Client: What chemical problem does this site pose? The target is a RelE/ParE family plasmid stabilization system protein from Collinsella, and the binder is a nanobody.

Target sequence: MAYRLSISREAQREYRDIVSYLVDVLRGPQAARHFMSEFERQVSIVRDQPEAFELCHLPELAARGYRSVAVMRYTVLYKVIADRVVIAHIFHQSQDYACLV

Starting nanobody sequence: QLQLVESGGGLVQAGGSLRLSCTASGSVSGWGWFRQGPGKEREFVAYIVKLIDFTYYADSVKGRFTISRDNAKNTLYLQMNSLKSEDTAVYYCAASRGHDLDNLVWGKGTRVTVSS

Predicted complex (target, then binder):
Amino acid sequence: MAYRLSISREAQREYRDIVSYLVDVLRGPQAARHFMSEFERQVSIVRDQPEAFELCHLPELAARGYRSVAVMRYTVLYKVIADRVVIAHIFHQSQDYACLV
Amino acid sequence: QLQLVESGGGLVQAGGSLRLSCTASGSVSGWGWFRQGPGKEREFVAYIVKLIDFTYYADSVKGRFTISRDNAKNTLYLQMNSLKSEDTAVYYCAASRGHDLDNLVWGKGTRVTVSS
Repeated sequence: MAYRLSISREAQREYRDIVSYLVDVLRGPQAARHFMSEFERQVSIVRDQPEAFELCHLPELAARGYRSVAVMRYTVLYKVIADRVVIAHIFHQSQDYACLV
Repeated sequence: QLQLVESGGGLVQAGGSLRLSCTASGSVSGWGWFRQGPGKEREFVAYIVKLIDFTYYADSVKGRFTISRDNAKNTLYLQMNSLKSEDTAVYYCAASRGHDLDNLVWGKGTRVTVSS
């Protein structure tokens, strides 16, 4: 079964902000490369096997069908809609992000 | 084996423009440009992550350089405008095979010289 991958505009913006933060604020270009590499690796797994990761442990988001996967210290939220996997958000694991979805 | 071939380097006056090209022999998941100026370490210039359609630029080139790709020709471009003498360097194309951005394949480089 093949799923089409979609990346929301919000997730694209969040991705860009995370990379910029790692490079510019933390002066860690190696950390930025690791984030980009791990993101691609995990998203490849999600596209091929969207049920490989569990529903989000936050009840509000789990009820809406969101699943989560970790990328370094960030949580990638995604869900399956029909024949596509939608990467919806990328938040730092310490954020109270249930109210931002 | 993935191979990268750069072209388009040359001599240009400050304020001028050049377009670099890099053709890959196989599939890449992300690729970009790095450069090494005289007596300096190799530094990042610009990168495209194909999966998320994401581009990122070093601060020193932001607004002056544009990275782009032509998937049909399997070719990466770097349009360099408003060139400065500080942009003088050997420019290297680099790409990842699959999702490992820590193990890049490198081209042999193309020299850009910006005269003032």

Consultant: The site is mostly helical and mixes oily side chains with charged and polar ones. A binder has to displace water from that surface without leaving buried polar groups short of partners. All structures here are computed, not measured, as is every verdict on whether a substitution increases, reduces or maintains binding. Numbering is sequential along each chain and follows no antibody scheme.

Client: What happens on changing the nanobody's histidine 99 to arginine?

Consultant: That is predicted to weaken binding. Arginine is longer and more consistently positive than histidine, but neither the starting design nor this variant can be placed reliably on the target, so contacts cannot explain the result.

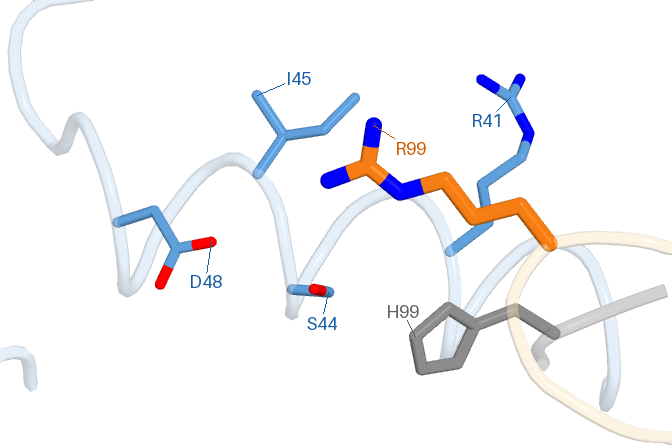
Histidine 99 to arginine, with the old binder laid onto the new pose: old side chain gray, new one orange, and target Arg41, Ser44, Ile45 and Asp48 blue. Only one of the repeated predictions is pictured each time, with dashes for its possible hydrogen bonds; a bond that most other predictions lack is treated as absent in the text.

Client: And histidine 99 to tyrosine?

Consultant: This variant is also predicted to diminish binding. Tyrosine offers a larger, neutral ring, but the binding geometry remains too uncertain to interpret. The parent sequence, meaning the best design so far, keeps His99.

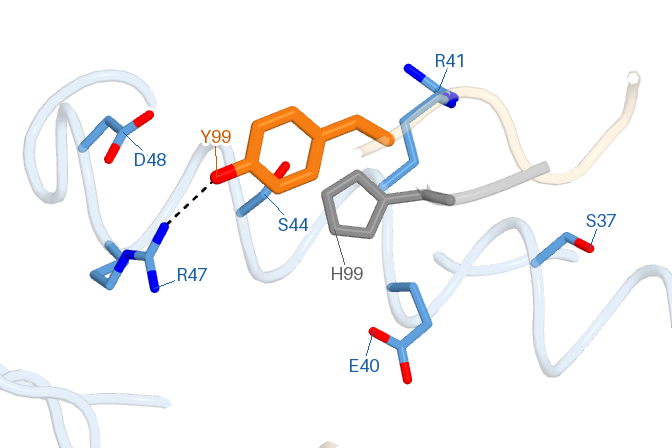
Histidine 99 to tyrosine, shown with target Ser37, Glu40, Arg41 and Ser44.

Client: What about the binder's isoleucine 52 to tyrosine?

Consultant: The substitution is predicted to weaken binding. It exchanges a branched hydrocarbon for a bulky ring with a hydroxyl, though with no dependable model of either complex, the cause stays open.

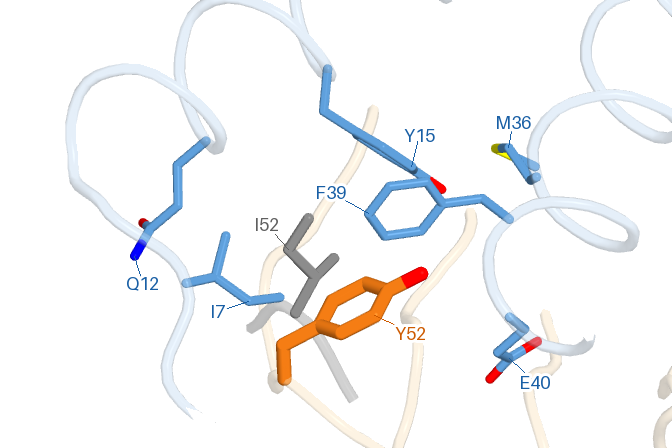
Isoleucine 52 to tyrosine, shown with target Ile7, Gln12, Tyr15 and Phe39.

Client: How does isoleucine 52 to leucine fare?

Consultant: It is predicted to leave binding about the same. Leucine has the same size with different branching, and the nanobody's placement is still unresolved. The parent sequence stays as it is.

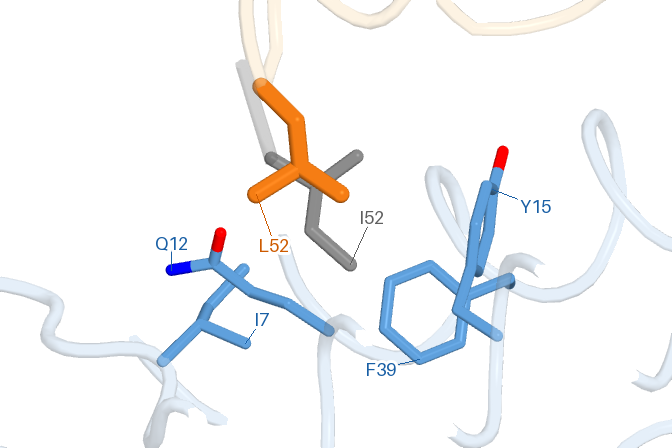
Isoleucine 52 to leucine, with target Ile7, Gln12, Tyr15 and Phe39.

Client: And isoleucine 52 to valine?

Consultant: Valine is predicted to strengthen binding, and it enters the parent sequence. The nanobody now has a credible position, with Val52 resting against the target's Ile7, Tyr15 and Phe39. Valine keeps isoleucine's branch near the backbone but is one carbon smaller. Since leucine brings no gain and tyrosine does worse, this hydrophobic patch probably suits a compact side chain.

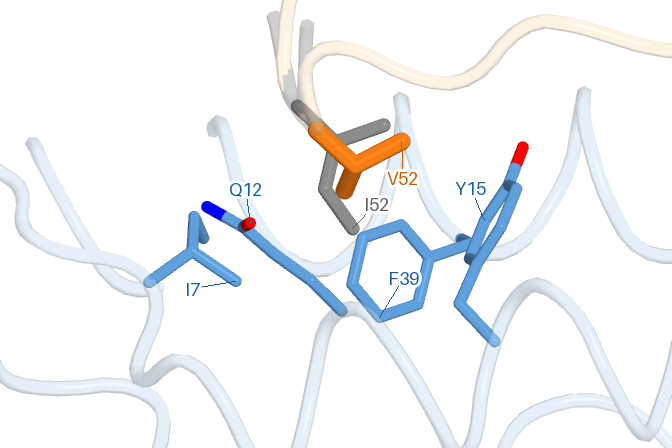
Isoleucine 52 to valine, with target Ile7, Gln12, Tyr15 and Phe39.

Client: What does changing the binder's leucine 101 to arginine do?

Consultant: It is predicted to weaken binding greatly. Leu101 lies against target Met36, Ser37 and Glu40 and makes a backbone hydrogen bond to Ser37. With arginine, no reliable complex emerges. Glu40 might seem an inviting partner, but the cost of putting a charge against Met36 may outweigh any attraction.

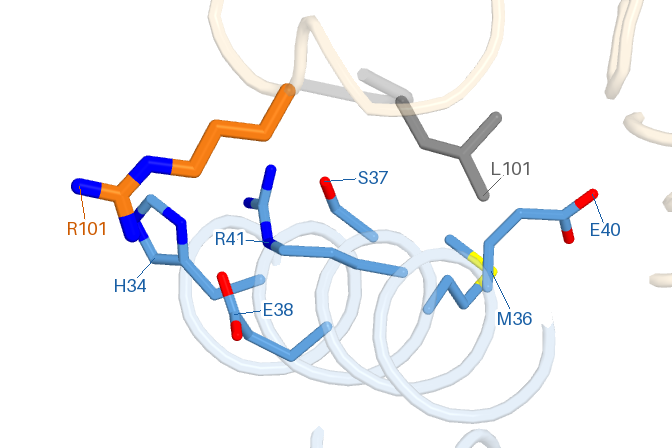
Leucine 101 to arginine, laid onto the earlier design's pose, with target Met36, Ser37, Glu38 and Glu40.

Client: What about leucine 51 to glutamate in the binder?

Consultant: This too is predicted to diminish binding sharply. Leu51 nestles against the target's Phe39, Glu40 and Val43, whereas the variant has no trustworthy placement. A carboxylate would plausibly be poorly hydrated beside the two nonpolar residues and repelled by Glu40.

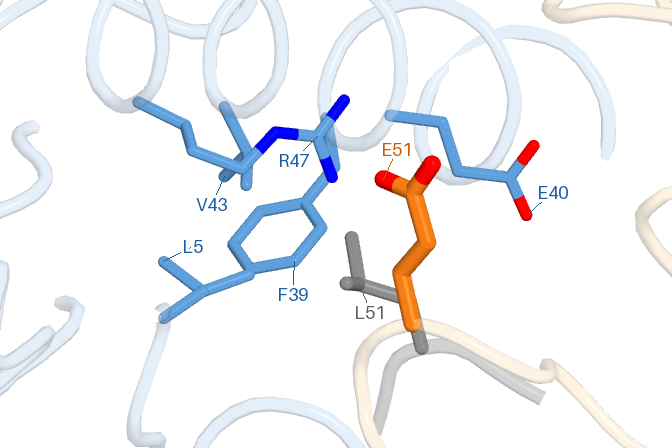
Leucine 51 to glutamate, with target Leu5, Phe39, Glu40, Val43 and Arg47.

Client: How does the binder's leucine 101 to valine turn out?

Consultant: Valine here is predicted to diminish binding, though less than arginine. Leucine's fit against target Met36, Ser37 and Glu40 gives way to an ill-defined complex. Valine is still nonpolar, but it may be too short to cover that stretch of helix.

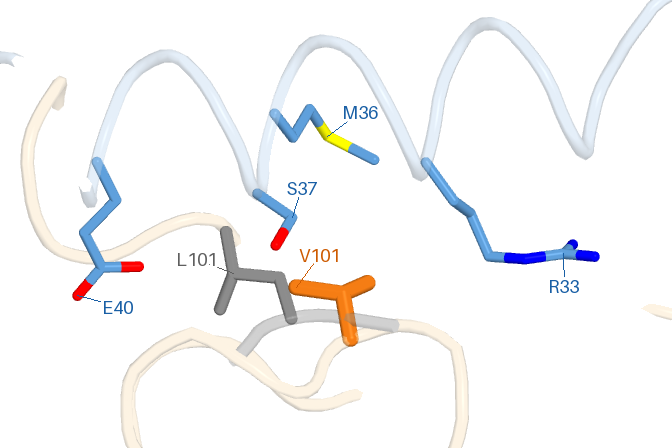
Leucine 101 to valine, with target Arg33, Met36, Ser37 and Glu40.

Client: And the binder's valine 49 to isoleucine?

Consultant: The added carbon is predicted to weaken binding. Val49 only grazes target Tyr15, Met36 and Glu40, which might suggest room to grow, yet with isoleucine the arrangement becomes uncertain. Those faint contacts do not explain why.

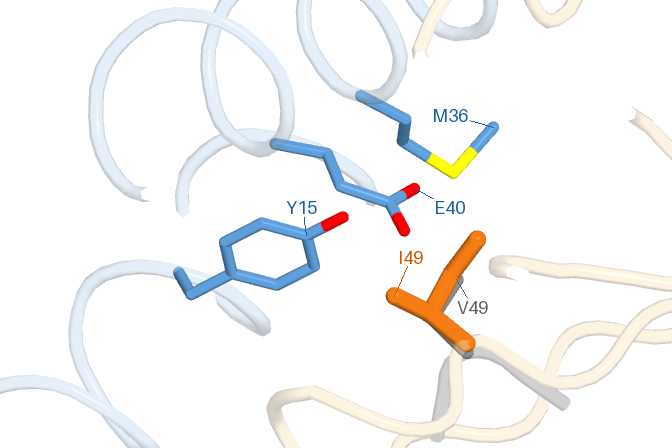
Valine 49 to isoleucine, with target Tyr15, Met36 and Glu40.

Client: What comes of changing the nanobody's aspartate 100 to leucine?

Consultant: That is predicted to diminish binding severely. Asp100 merely brushes target Ser37, and the variant cannot be positioned with any assurance. So light a contact does not account for the loss. The aspartate may help shape its own loop, but that is conjecture.

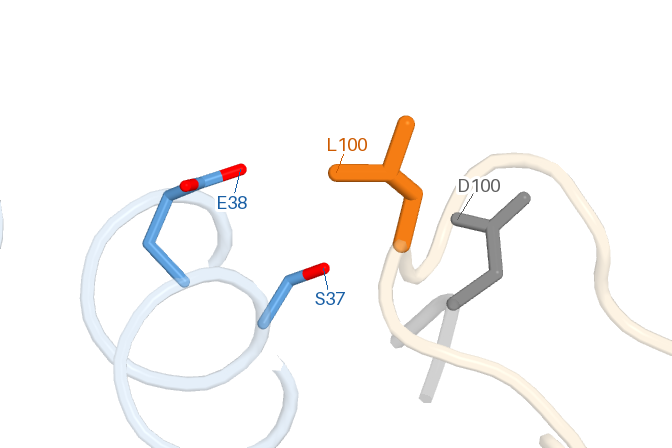
Aspartate 100 to leucine, with target Ser37 and Glu38.

Client: What about the binder's leucine 101 to phenylalanine?

Consultant: Phenylalanine is predicted to boost binding greatly, and it joins Val52 in the parent sequence. It keeps leucine's contacts with target Met36, Ser37 and Glu40, including the backbone hydrogen bond, and also reaches Arg33. Elsewhere, the binder's Tyr47 now meets Met36, while its His99 gains a hydrogen bond to Glu40 and loses touch with Arg41. Given the valine and arginine results, this helical face appears to favor a broad, uncharged side chain.

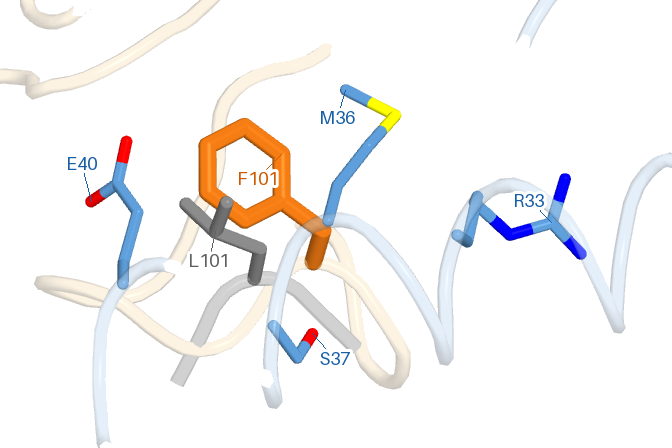
Leucine 101 to phenylalanine, with target Arg33, Met36, Ser37 and Glu40.

Client: How does histidine 99 to tyrosine do in this parent sequence?

Consultant: Once again it is predicted to weaken binding. His99 lies against target Glu40 and hydrogen bonds to it. Tyr99 gives up that bond, touches Glu40, Arg41 and Ser44, and forms a hydrogen bond to Ser44 and a backbone one to Ser37. Meanwhile the binder's Asp102 loses its hydrogen bond and packing with target His34. The larger ring may shift the loop at a cost its new contacts do not repay.

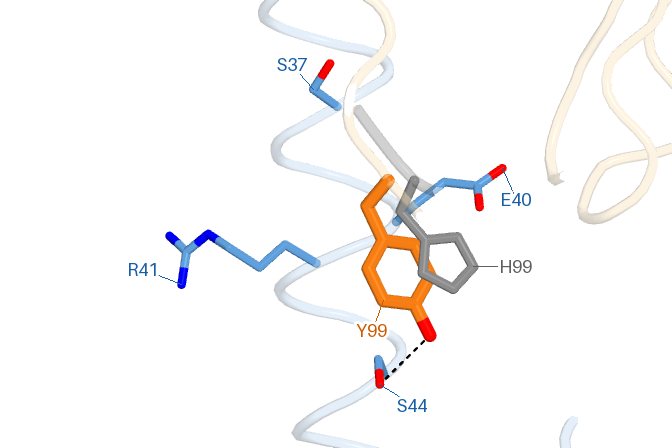
Histidine 99 to tyrosine, with target Ser37, Glu40, Arg41 and Ser44.

Client: And the nanobody's phenylalanine 54 to valine?

Consultant: This substitution is predicted to strengthen binding and is carried forward. Phe54 leans on target Tyr15, Arg16 and Val19, while Val54 keeps the first two and trades Val19 for Gln12. The binder's Val49 settles against Tyr15, and its Val52 gains a backbone hydrogen bond to Gln12. Binder Tyr56 meets Arg16, giving up contact with target Val23 and a hydrogen bond to Asp24, and binder Tyr47 leaves Met36. The smaller side chain may let this region sit more snugly on the helix.

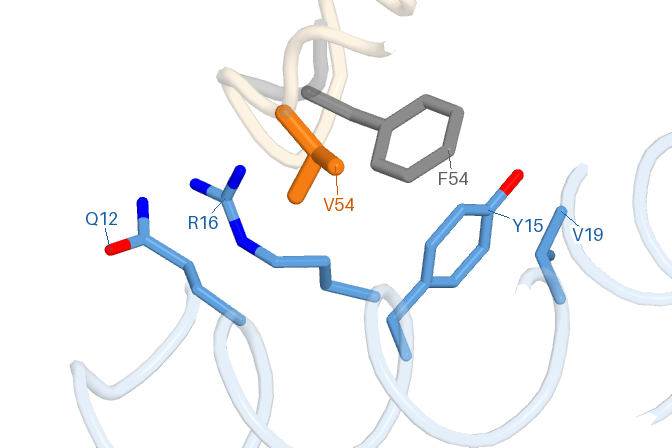
Phenylalanine 54 to valine, with target Gln12, Tyr15, Arg16 and Val19.

Client: What happens with the binder's aspartate 102 to tryptophan?

Consultant: Tryptophan is predicted to diminish binding. In the parent sequence, Asp102 forms a salt bridge with target Arg33. Trp102 instead spreads over Gln30, Arg33 and His34. On this polar patch, the charge pair seems worth more than the added surface.

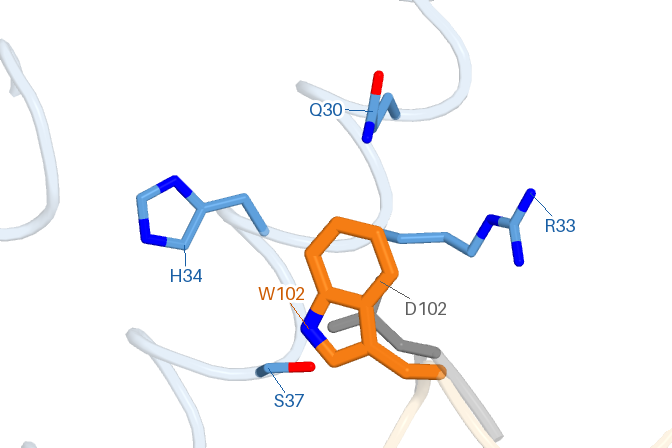
Aspartate 102 to tryptophan, with target Gln30, Arg33, His34 and Ser37.

Client: What about the binder's phenylalanine 101 to glutamate?

Consultant: The variant is predicted to weaken binding drastically. Phe101 covers target Met36 and Glu40 and holds its backbone hydrogen bond to Ser37, but glutamate yields no convincing complex. It likely both removes nonpolar packing and brings a negative charge close to Glu40.

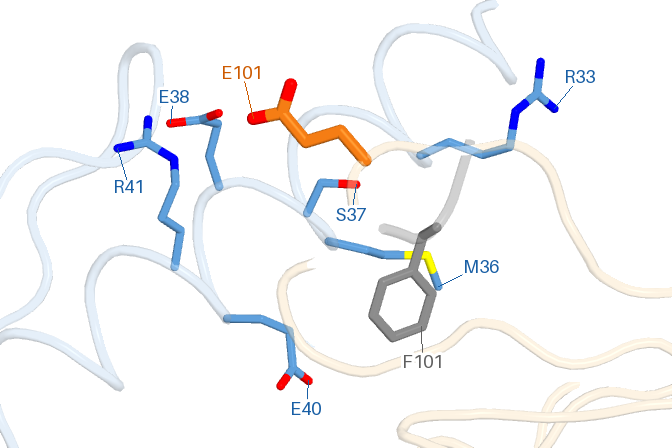
Phenylalanine 101 to glutamate, laid onto the earlier design's pose, with target Arg33, Met36, Ser37 and Glu40.

Client: And the nanobody's histidine 99 to glutamate?

Consultant: That is predicted to diminish binding greatly as well. In the parent sequence, His99 rests on target Glu40 and Arg41, with a backbone hydrogen bond to Ser37. The variant's placement is unresolved. Repulsion from Glu40 may outweigh attraction to Arg41, but charge is probably not everything, since arginine and tyrosine also trail histidine in earlier parent sequences.

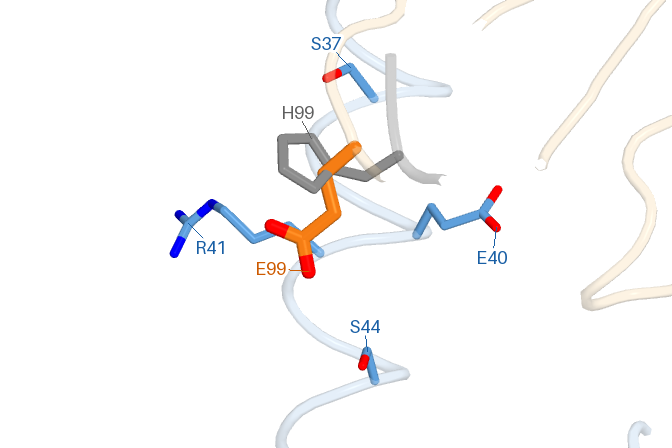
Histidine 99 to glutamate, with target Ser37, Glu40, Arg41 and Ser44.

Client: Which design is best overall?

Consultant: The one combining isoleucine 52 to valine, phenylalanine 54 to valine and leucine 101 to phenylalanine. Together they are predicted to strengthen binding greatly over the start, and the interface is modelled with confidence.

Final nanobody sequence: QLQLVESGGGLVQAGGSLRLSCTASGSVSGWGWFRQGPGKEREFVAYIVKLVDVTYYADSVKGRFTISRDNAKNTLYLQMNSLKSEDTAVYYCAASRGHDFDNLVWGKGTRVTVSS

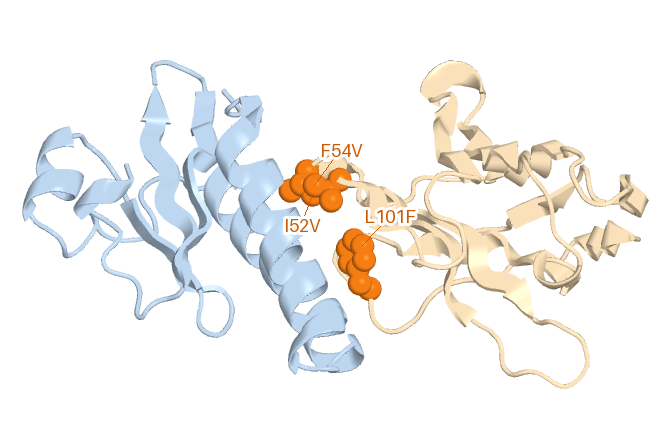
The whole final complex, with the target pale blue, the binder pale orange and the side chains that differ from the start as orange spheres.

Client: So what does this target want from a binder?

Consultant: The predictions favor nonpolar side chains sized to each spot. On the binder, that means leucine at 51 against target Phe39 and Val43, compact valines at 49, 52 and 54 around target Tyr15, and a broad phenylalanine at 101 over target Met36 and Glu40. Binder Tyr56 adds contact with target Arg16 and Val19, though no variant tests it.

Among the binder's polar residues, they favor histidine at 99 beside target Glu40 and Arg41, aspartate at 102 paired with target Arg33, and aspartate over leucine at 100. They argue against glutamate at 51, 99 or 101, arginine at 99 or 101, and tyrosine at 99. They also disfavor extra bulk at 49, 52 or 54, a shorter side chain at 101, and trading the salt bridge at 102 for a large ring.